# Side-chain substitutions in a minibinder against PtpB

The target was the low molecular weight protein-tyrosine-phosphatase PtpB from *Macrococcus*: MEVVFVCTGNTCRSPMAESIAKSLNTKHIFSSAGLYAQEGHPVSKHAAAIIEQEGLQPATQSHQFDAVDSEKDLILTMTNSHKLQIKSLYPESNVYTLKEYAMNENGDISDPYGGDFLVYSDTYNELSYYIREMLQKLDR

The starting design was a 71-residue minibinder: QQEQEREKLRKLFQFYSDEELYNILQYFHEFRDNDDFNFKYNALVEYMEERAKKKKKGKKGKGGGKKKKKK

Co-folded model of the target and the binder:
């Protein structure tokens, strides 16, 4: 399956999600995008540091979410607000929040933007938990 | 063209909480050297001001002020 993780800028949460998923599973195709991204921008320094520290597969540079992404097999957003924006623009898209898909939970992945390395590390731990659960669901 | 794009953005900004919009605003501000992000920044400032005025005009019967405890 093709799975795209979505956040705001594609420099913090969704690149970490992409890297985690790629490092845990080679069966599916993982990518990430942002709803307000600068195309080609590098991952934020704290997210990049975590990816390196944890030995994860690299994430791609930032990518603006587009119609091609809206047609991917599964769209997993960091927040409910992201999901609502995508549904508004692409009513036929297969979109859920990560927490909703993985664990049937309400809630958002915490936004580390503007925080220090420890804040990013907390977000990384949260993403790792839900992505492991999401992968078990994908693999049935 | 800019007016149509601004109206599209305003329709999308409505899906976000005040806290989320504040974080998005800081993100747009960081990248204001990019003309597109500068445009988005200005559109979001206008939207947030407008949304704040609507809350005051709505004759506050509940929830006055305390919800903006973050950042």
């Amino acid at each position: 399956m093709e799975v795209v993780f979505v956040c705001t800028g594609n420099t913090c949460r969704s690149p970490m999600a992409e890297s985690i998923a790629k490092s845990l599973n080679t069966k599916h195709i993982f990518s990430s995008a942002g709803l307000y991204a600068q195309e080609g921008h590098p991952v934020s320094k704290h997210a990049a540091a975590i990816i390196e520290q944890e030995g994860l597969q690299p994430a791609t540079q930032s990518h603006q979410f587009d119609a091609v992404d809206s047609e991917k097999d599964l769209i997993l957003t960091m927040t409910n607000s992201h999901k609502l924006q995508i549904k508004s623009l692409y009513p036929e898209s297969n979109v859920y929040t990560l927490k909703e898909y993985a664990m049937n939970e309400n809630g958002d992945i915490s936004d580390p933007y503007g925080g220090d390395f420890l804040v990013y590390s907390d977000t990384y731990n949260e993403l790792s938990y839900y992505i492991r659960e999401m992968l078990q669901k994908l693999d049935r | 063209q800019q007016e149509q794009e601004r109206e599209k953005l305003r329709k999308l900004f409505q899906f976000y909480s005040d806290e989320e919009l504040y974080n998005i605003l800081q993100y747009f501000h960081e990248f204001r050297d990019n003309d597109d992000f500068n445009f988005k920044y200005n559109a979001l400032v206008e939207y947030m001001e407008e949304r704040a005025k609507k809350k005051k005009k709505g004759k506050k019967g509940k929830g006055g002020g305390k919800k903006k405890k973050k950042k």

The site combined a helical patch, from target Ser81 to Leu89, with loops bearing Thr8, Gly9, Tyr36 to Gln38, His41 and Tyr113. The binder's first helix and following loop lay against the patch, while its second and third helices met the target loops. All structures and binding effects described here were computed, not measured experimentally.

## Round 1

Y16V, F28I and N34E altered binder residues that respectively contacted target Ser81, His82 and Gln85, rested against Tyr36, and grazed Gln38. Relative to the starting design, the first incumbent, the modelled interface deteriorated sharply. No reliable pose emerged, perhaps because aromatic packing and a hydrogen bond to target Gln85 were sacrificed.

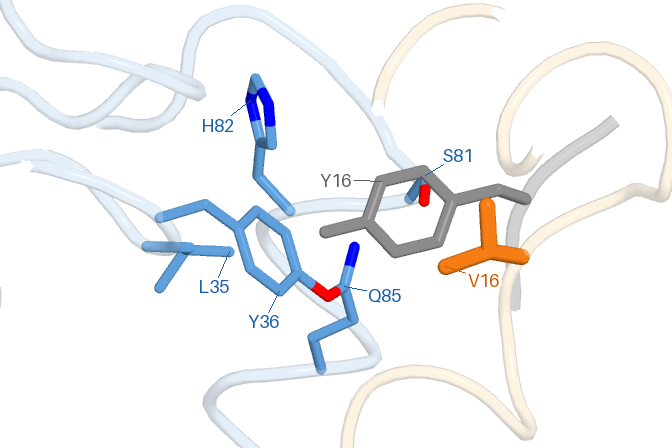
Y16V near target Ser81, His82 and Gln85, with the old side chain gray, the new one orange and target residues blue. In every panel, a dashed line is a polar contact in that particular model; the discussion ignores those that don't recur across predictions.

## Round 2

R10F, K11F and E49K replaced charged residues lacking steady target contact. Together they were predicted to boost binding, and the variant became the incumbent. Binder Phe11 now packed against target Ser88, plausibly extending the first helix's nonpolar footprint, although its contribution was not isolated.

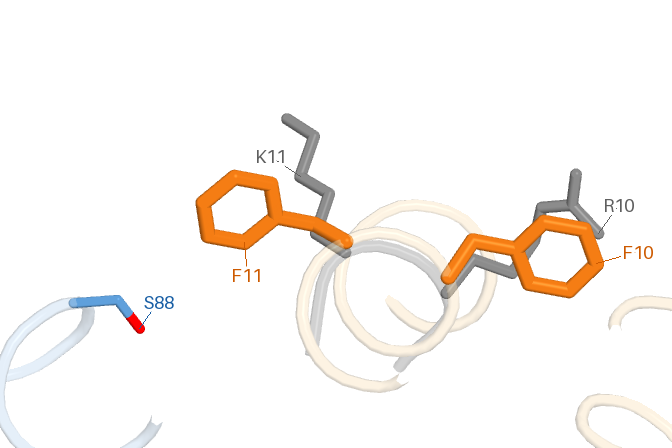
K11F and R10F, with target Ser88.

## Round 3

K8E and Q26F changed side chains that brushed target Leu89 and Tyr113; E20Q changed one hydrogen-bonded to Ser81 near the like-charged Asp108. The set was predicted to diminish binding greatly. Binder Gln20 hydrogen-bonded to both target Ser81 and Asp108, Phe26 stayed peripheral and Glu8 made no steady contact. These contacts did not explain the loss.

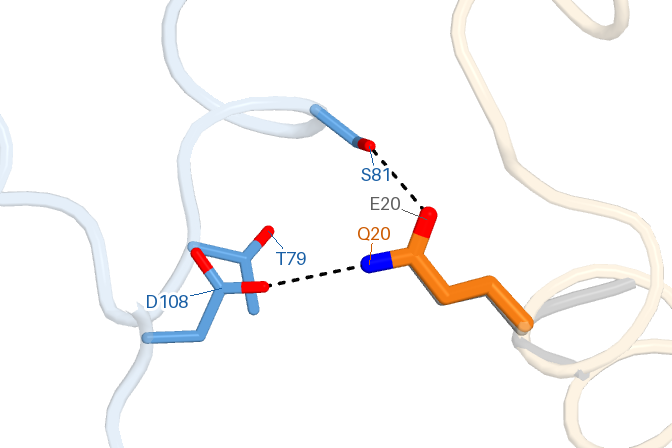
E20Q beside target Thr79, Ser81 and Asp108.

## Round 4

N23A, F37T and K40Y respectively affected light contact with target Asp111 and Tyr113, packing against Ala37 and Gln38, and packing against Tyr36. They were predicted to destabilize the complex severely. The binder could not be placed with confidence, possibly because threonine covered less of the target loop than phenylalanine.

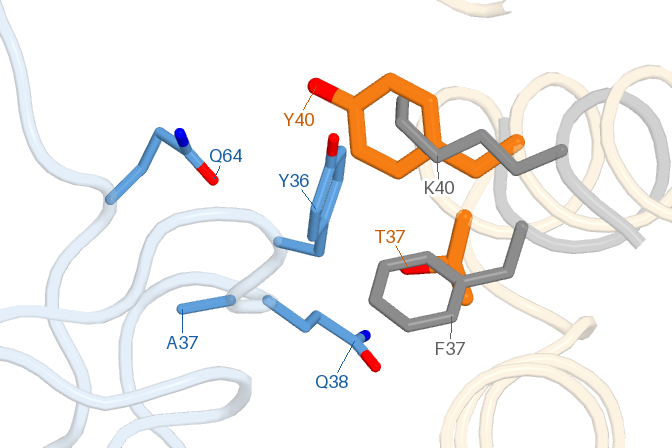
F37T and K40Y near target Tyr36, Ala37 and Gln38.

## Round 5

L9V shortened a residue skimming target Tyr36, F15T removed a ring lying against Leu84, Gln85 and Ser88, and F31H altered one against Gln38 and His41. The modelled interface deteriorated greatly. Its geometry became uncertain, conceivably through lost hydrophobic cover on the helical patch.

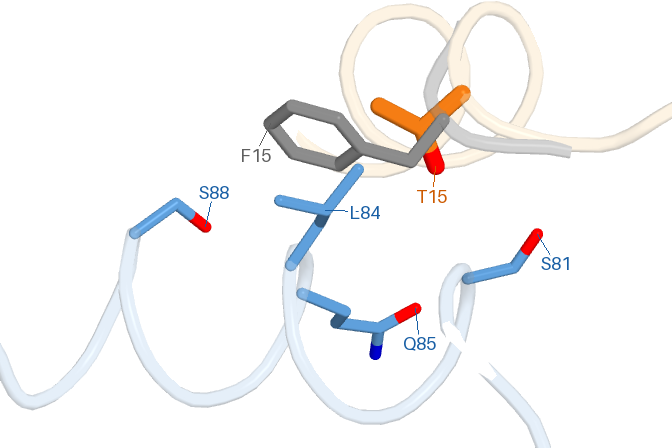
F15T, overlaid on the incumbent's pose, with target Leu84, Gln85 and Ser88.

## Round 6

L9F, F31H and F37V involved a leucine marginally touching target Tyr36 and the rings covering Ala37, Gln38 and His41. Predicted binding diminished steeply. No dependable arrangement was found; reduced loop packing or crowding by the added phenylalanine may have been responsible.

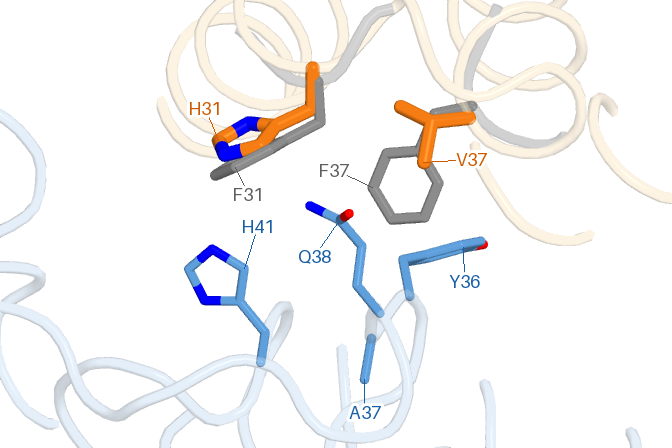
F37V and F31H, overlaid on the incumbent's pose, with target Ala37, Gln38 and His41.

## Round 7

F11D, F13M and F37Y replaced rings that respectively met target Ser88, grazed Tyr36, and covered Ala37 and Gln38. The combination was predicted to destabilize the complex strongly.

Binder Tyr37 hydrogen-bonded to the target backbone at Tyr36 and Gln38, and binder Met13 and Leu9 packed against target Tyr36. However, binder Asp11 made no steady contact, Tyr16 lost its packing against target Gln85, and binder Tyr27 lost its packing against target Thr8 and hydrogen bond to Tyr36. Local gains apparently came at a cost elsewhere.

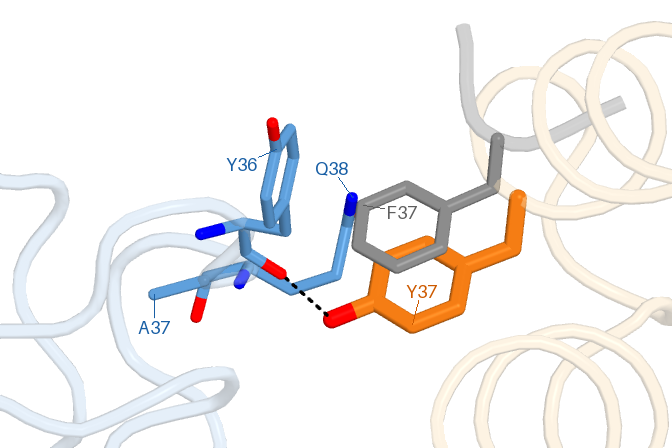
F37Y beside target Tyr36, Ala37 and Gln38.

## Round 8

Q26F, at the edge of target Tyr113, and F37L, over Ala37 and Gln38, accompanied Y27E. Binder Tyr27 had nestled among target Thr8, Gly9, Tyr36 and Tyr113. The modelled interface deteriorated severely, leaving no trustworthy pose. Burying a carboxylate may have been costly, as may losing the Phe37 ring from the binder.

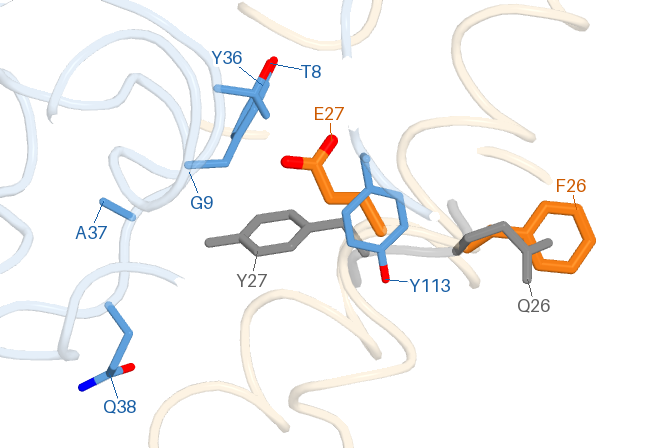
Y27E and Q26F near target Thr8, Gly9, Tyr36 and Tyr113.

## Round 9

F15R, E20R and Y27Q changed the ring on the helical patch, the hydrogen-bond partner of target Ser81, and the ring between target Tyr36 and Tyr113. They were predicted to diminish binding drastically. Placement was unreliable, suggesting that any attraction between arginine and target Asp108 could not offset lost packing.

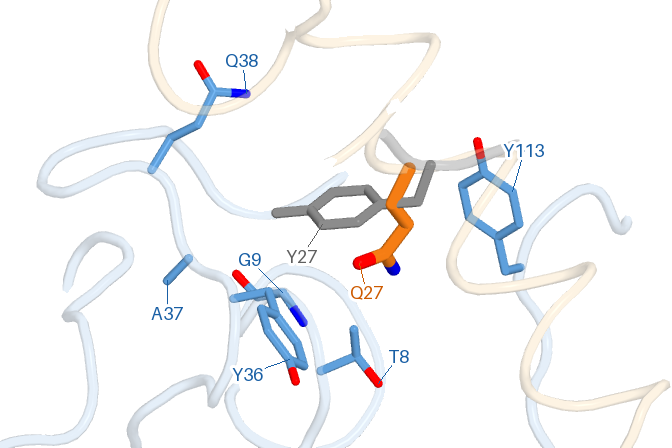
Y27Q, overlaid on the incumbent's pose, with target Thr8, Tyr36 and Tyr113.

## Round 10

Q26F, Y27Q and F31Q remodelled the second helix where it faced target Tyr113, Tyr36, Gln38 and their neighbours. Predicted binding was essentially unchanged, and the incumbent stayed.

Binder Gln27 kept packing only against target Tyr113, and binder Gln31 hydrogen-bonded to target Gln38. New packing of binder Phe13 and Tyr16 against target Tyr36, and binder Asn34 against target Gln38, may have compensated for the missing rings.

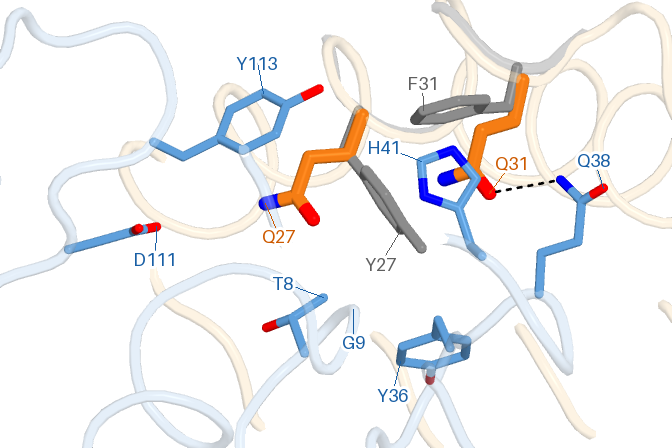
Y27Q and F31Q among target Tyr36, Gln38, His41 and Tyr113.

## Round 11

L12A trimmed a leucine lying against target Gln85 and Leu89, S17F enlarged a loop residue brushing Ser81, and F37M replaced the ring over Ala37 and Gln38. The modelled complex was greatly destabilized. No convincing pose remained, perhaps because packing weakened on both parts of the site.

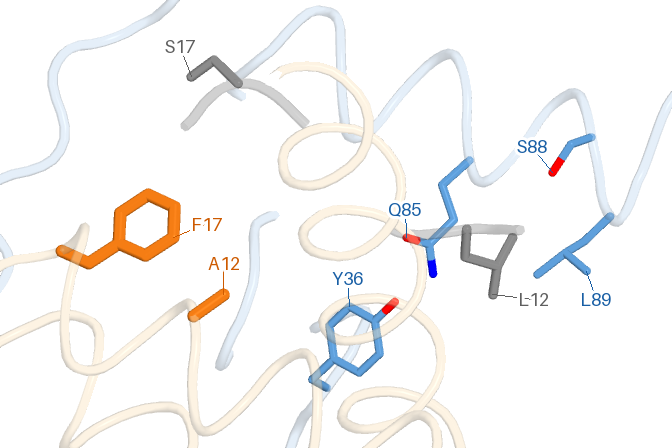
L12A and S17F, overlaid on the incumbent's pose, with target Gln85, Ser88 and Leu89.

## Round 12

E20I and E30P replaced the hydrogen-bond partners of target Ser81 and Tyr113, and F31S the ring against Gln38 and His41. Computed binding diminished sharply. The binding mode was unresolved; besides removing polar contacts, the set introduced a proline that could have distorted the second helix.

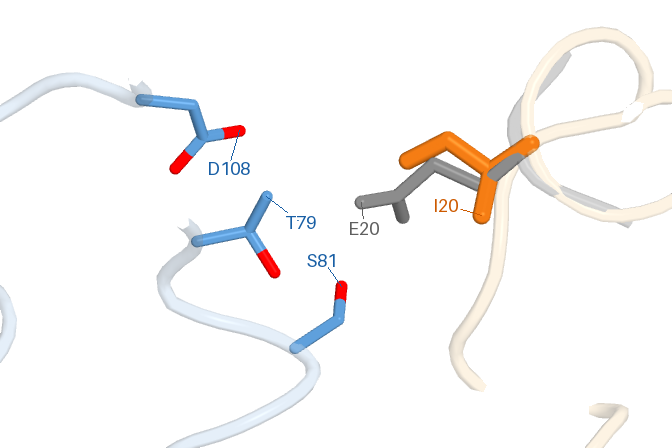
E20I, overlaid on the incumbent's pose, with target Thr79, Ser81 and Asp108.

## Round 13

F15K, F31V and F37V removed rings from the helical patch and the loop around target Gln38. The predicted interface deteriorated drastically and had no well-defined geometry. Charged lysine and short valines were probably poor replacements for broad nonpolar surfaces.

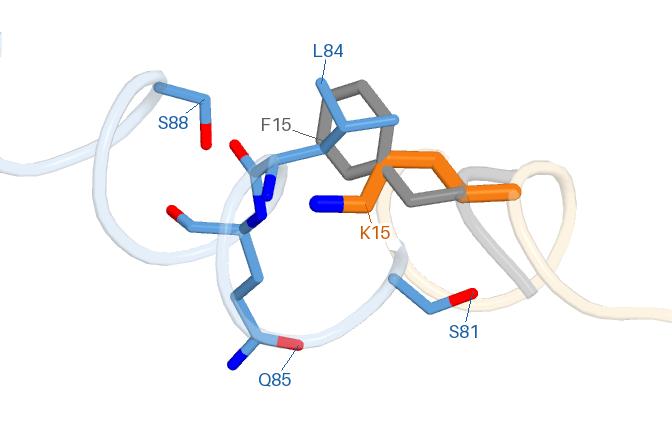
F15K, overlaid on the incumbent's pose, with target Leu84, Gln85 and Ser88.

## Round 14

Y16H altered the tyrosine hydrogen-bonded to target Gln85, while F31Y and F37K altered the rings flanking Gln38. These substitutions were predicted to destabilize the complex greatly. The pose was uncertain; histidine may have lacked tyrosine's reach, and lysine phenylalanine's flat face.

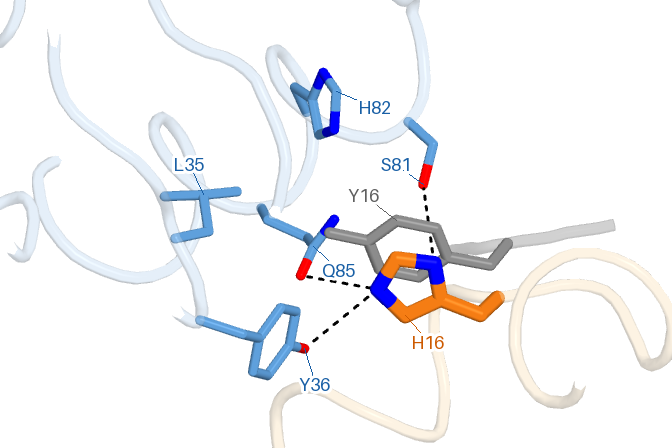
Y16H near target Ser81, His82 and Gln85.

## Round 15

Q2E in the first helix and A43V and V45K in the third changed residues without persistent target contact. The modelled interface improved, and all three were carried forward. None gained steady contact, but binder Phe13 now packed against target Tyr36. That contact had also appeared in round 10 without net benefit, so an indirect effect on the binder's fold was possible but unproven.

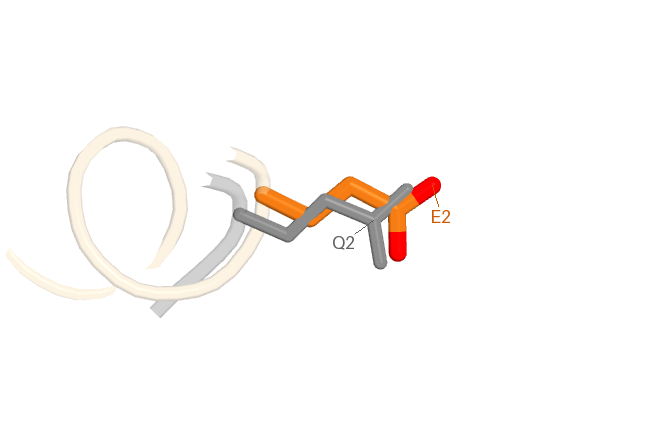
Q2E, with no target residue close enough to be drawn.

## Round 16

F15Q and Y16H changed the aromatic pair against target Ser81 and Gln85, and Y27L the ring between Tyr36 and Tyr113. Against the new incumbent, they were predicted to diminish binding severely. No credible placement emerged, plausibly reflecting a weaker hold on the helical patch.

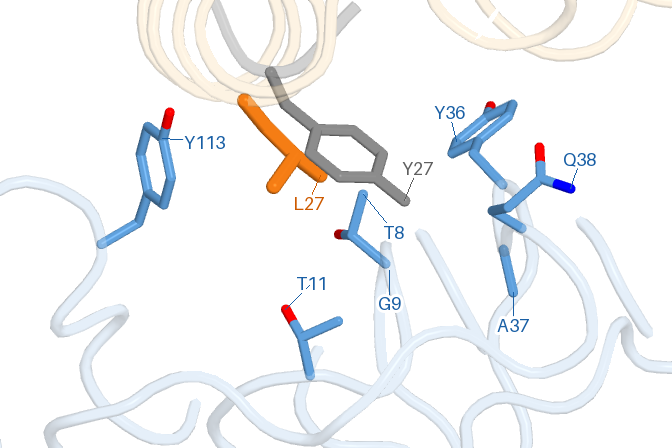
Y27L among target Thr8, Gly9, Tyr36 and Tyr113.

## The resulting design and the target's preferences

The best design came from round 15 and carried Q2E, R10F, K11F, A43V, V45K and E49K: QEEQEREKLFFLFQFYSDEELYNILQYFHEFRDNDDFNFKYNVLKEYMKERAKKKKKGKKGKGGGKKKKKK

Its interface was modelled with confidence, and it was predicted to bind better than the starting design.

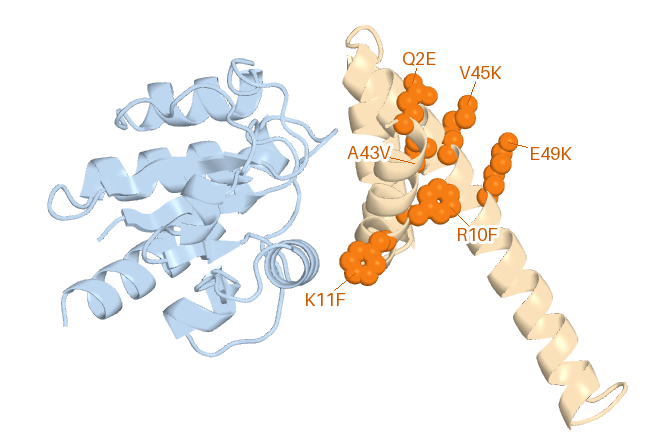
The final complex, with the target pale blue, the binder pale orange and side chains differing from the start as orange spheres.

On the target's helical patch, the predictions favored large nonpolar or aromatic side chains: binder Phe11, Leu12, Phe15 and Tyr16. Over the target loop from Tyr36 to Gln38, they favored retaining binder Phe13, Phe28, Phe37 and Lys40. Binder Glu20 and Glu30 supplied hydrogen bonds to target Ser81 and Tyr113. Binder positions 27 and 31 suited aromatic rings, although paired glutamines were tolerated alongside Q26F.

Because substitutions came in groups, these individual preferences remained inferences. Still, every set replacing binder Phe15, Tyr16, Glu20 or Phe37 fared far worse, even when new hydrogen bonds formed. The predictions therefore favored preserving those residues, avoiding small or charged replacements for the rings, and seeking gains at or beyond the edge of the interface.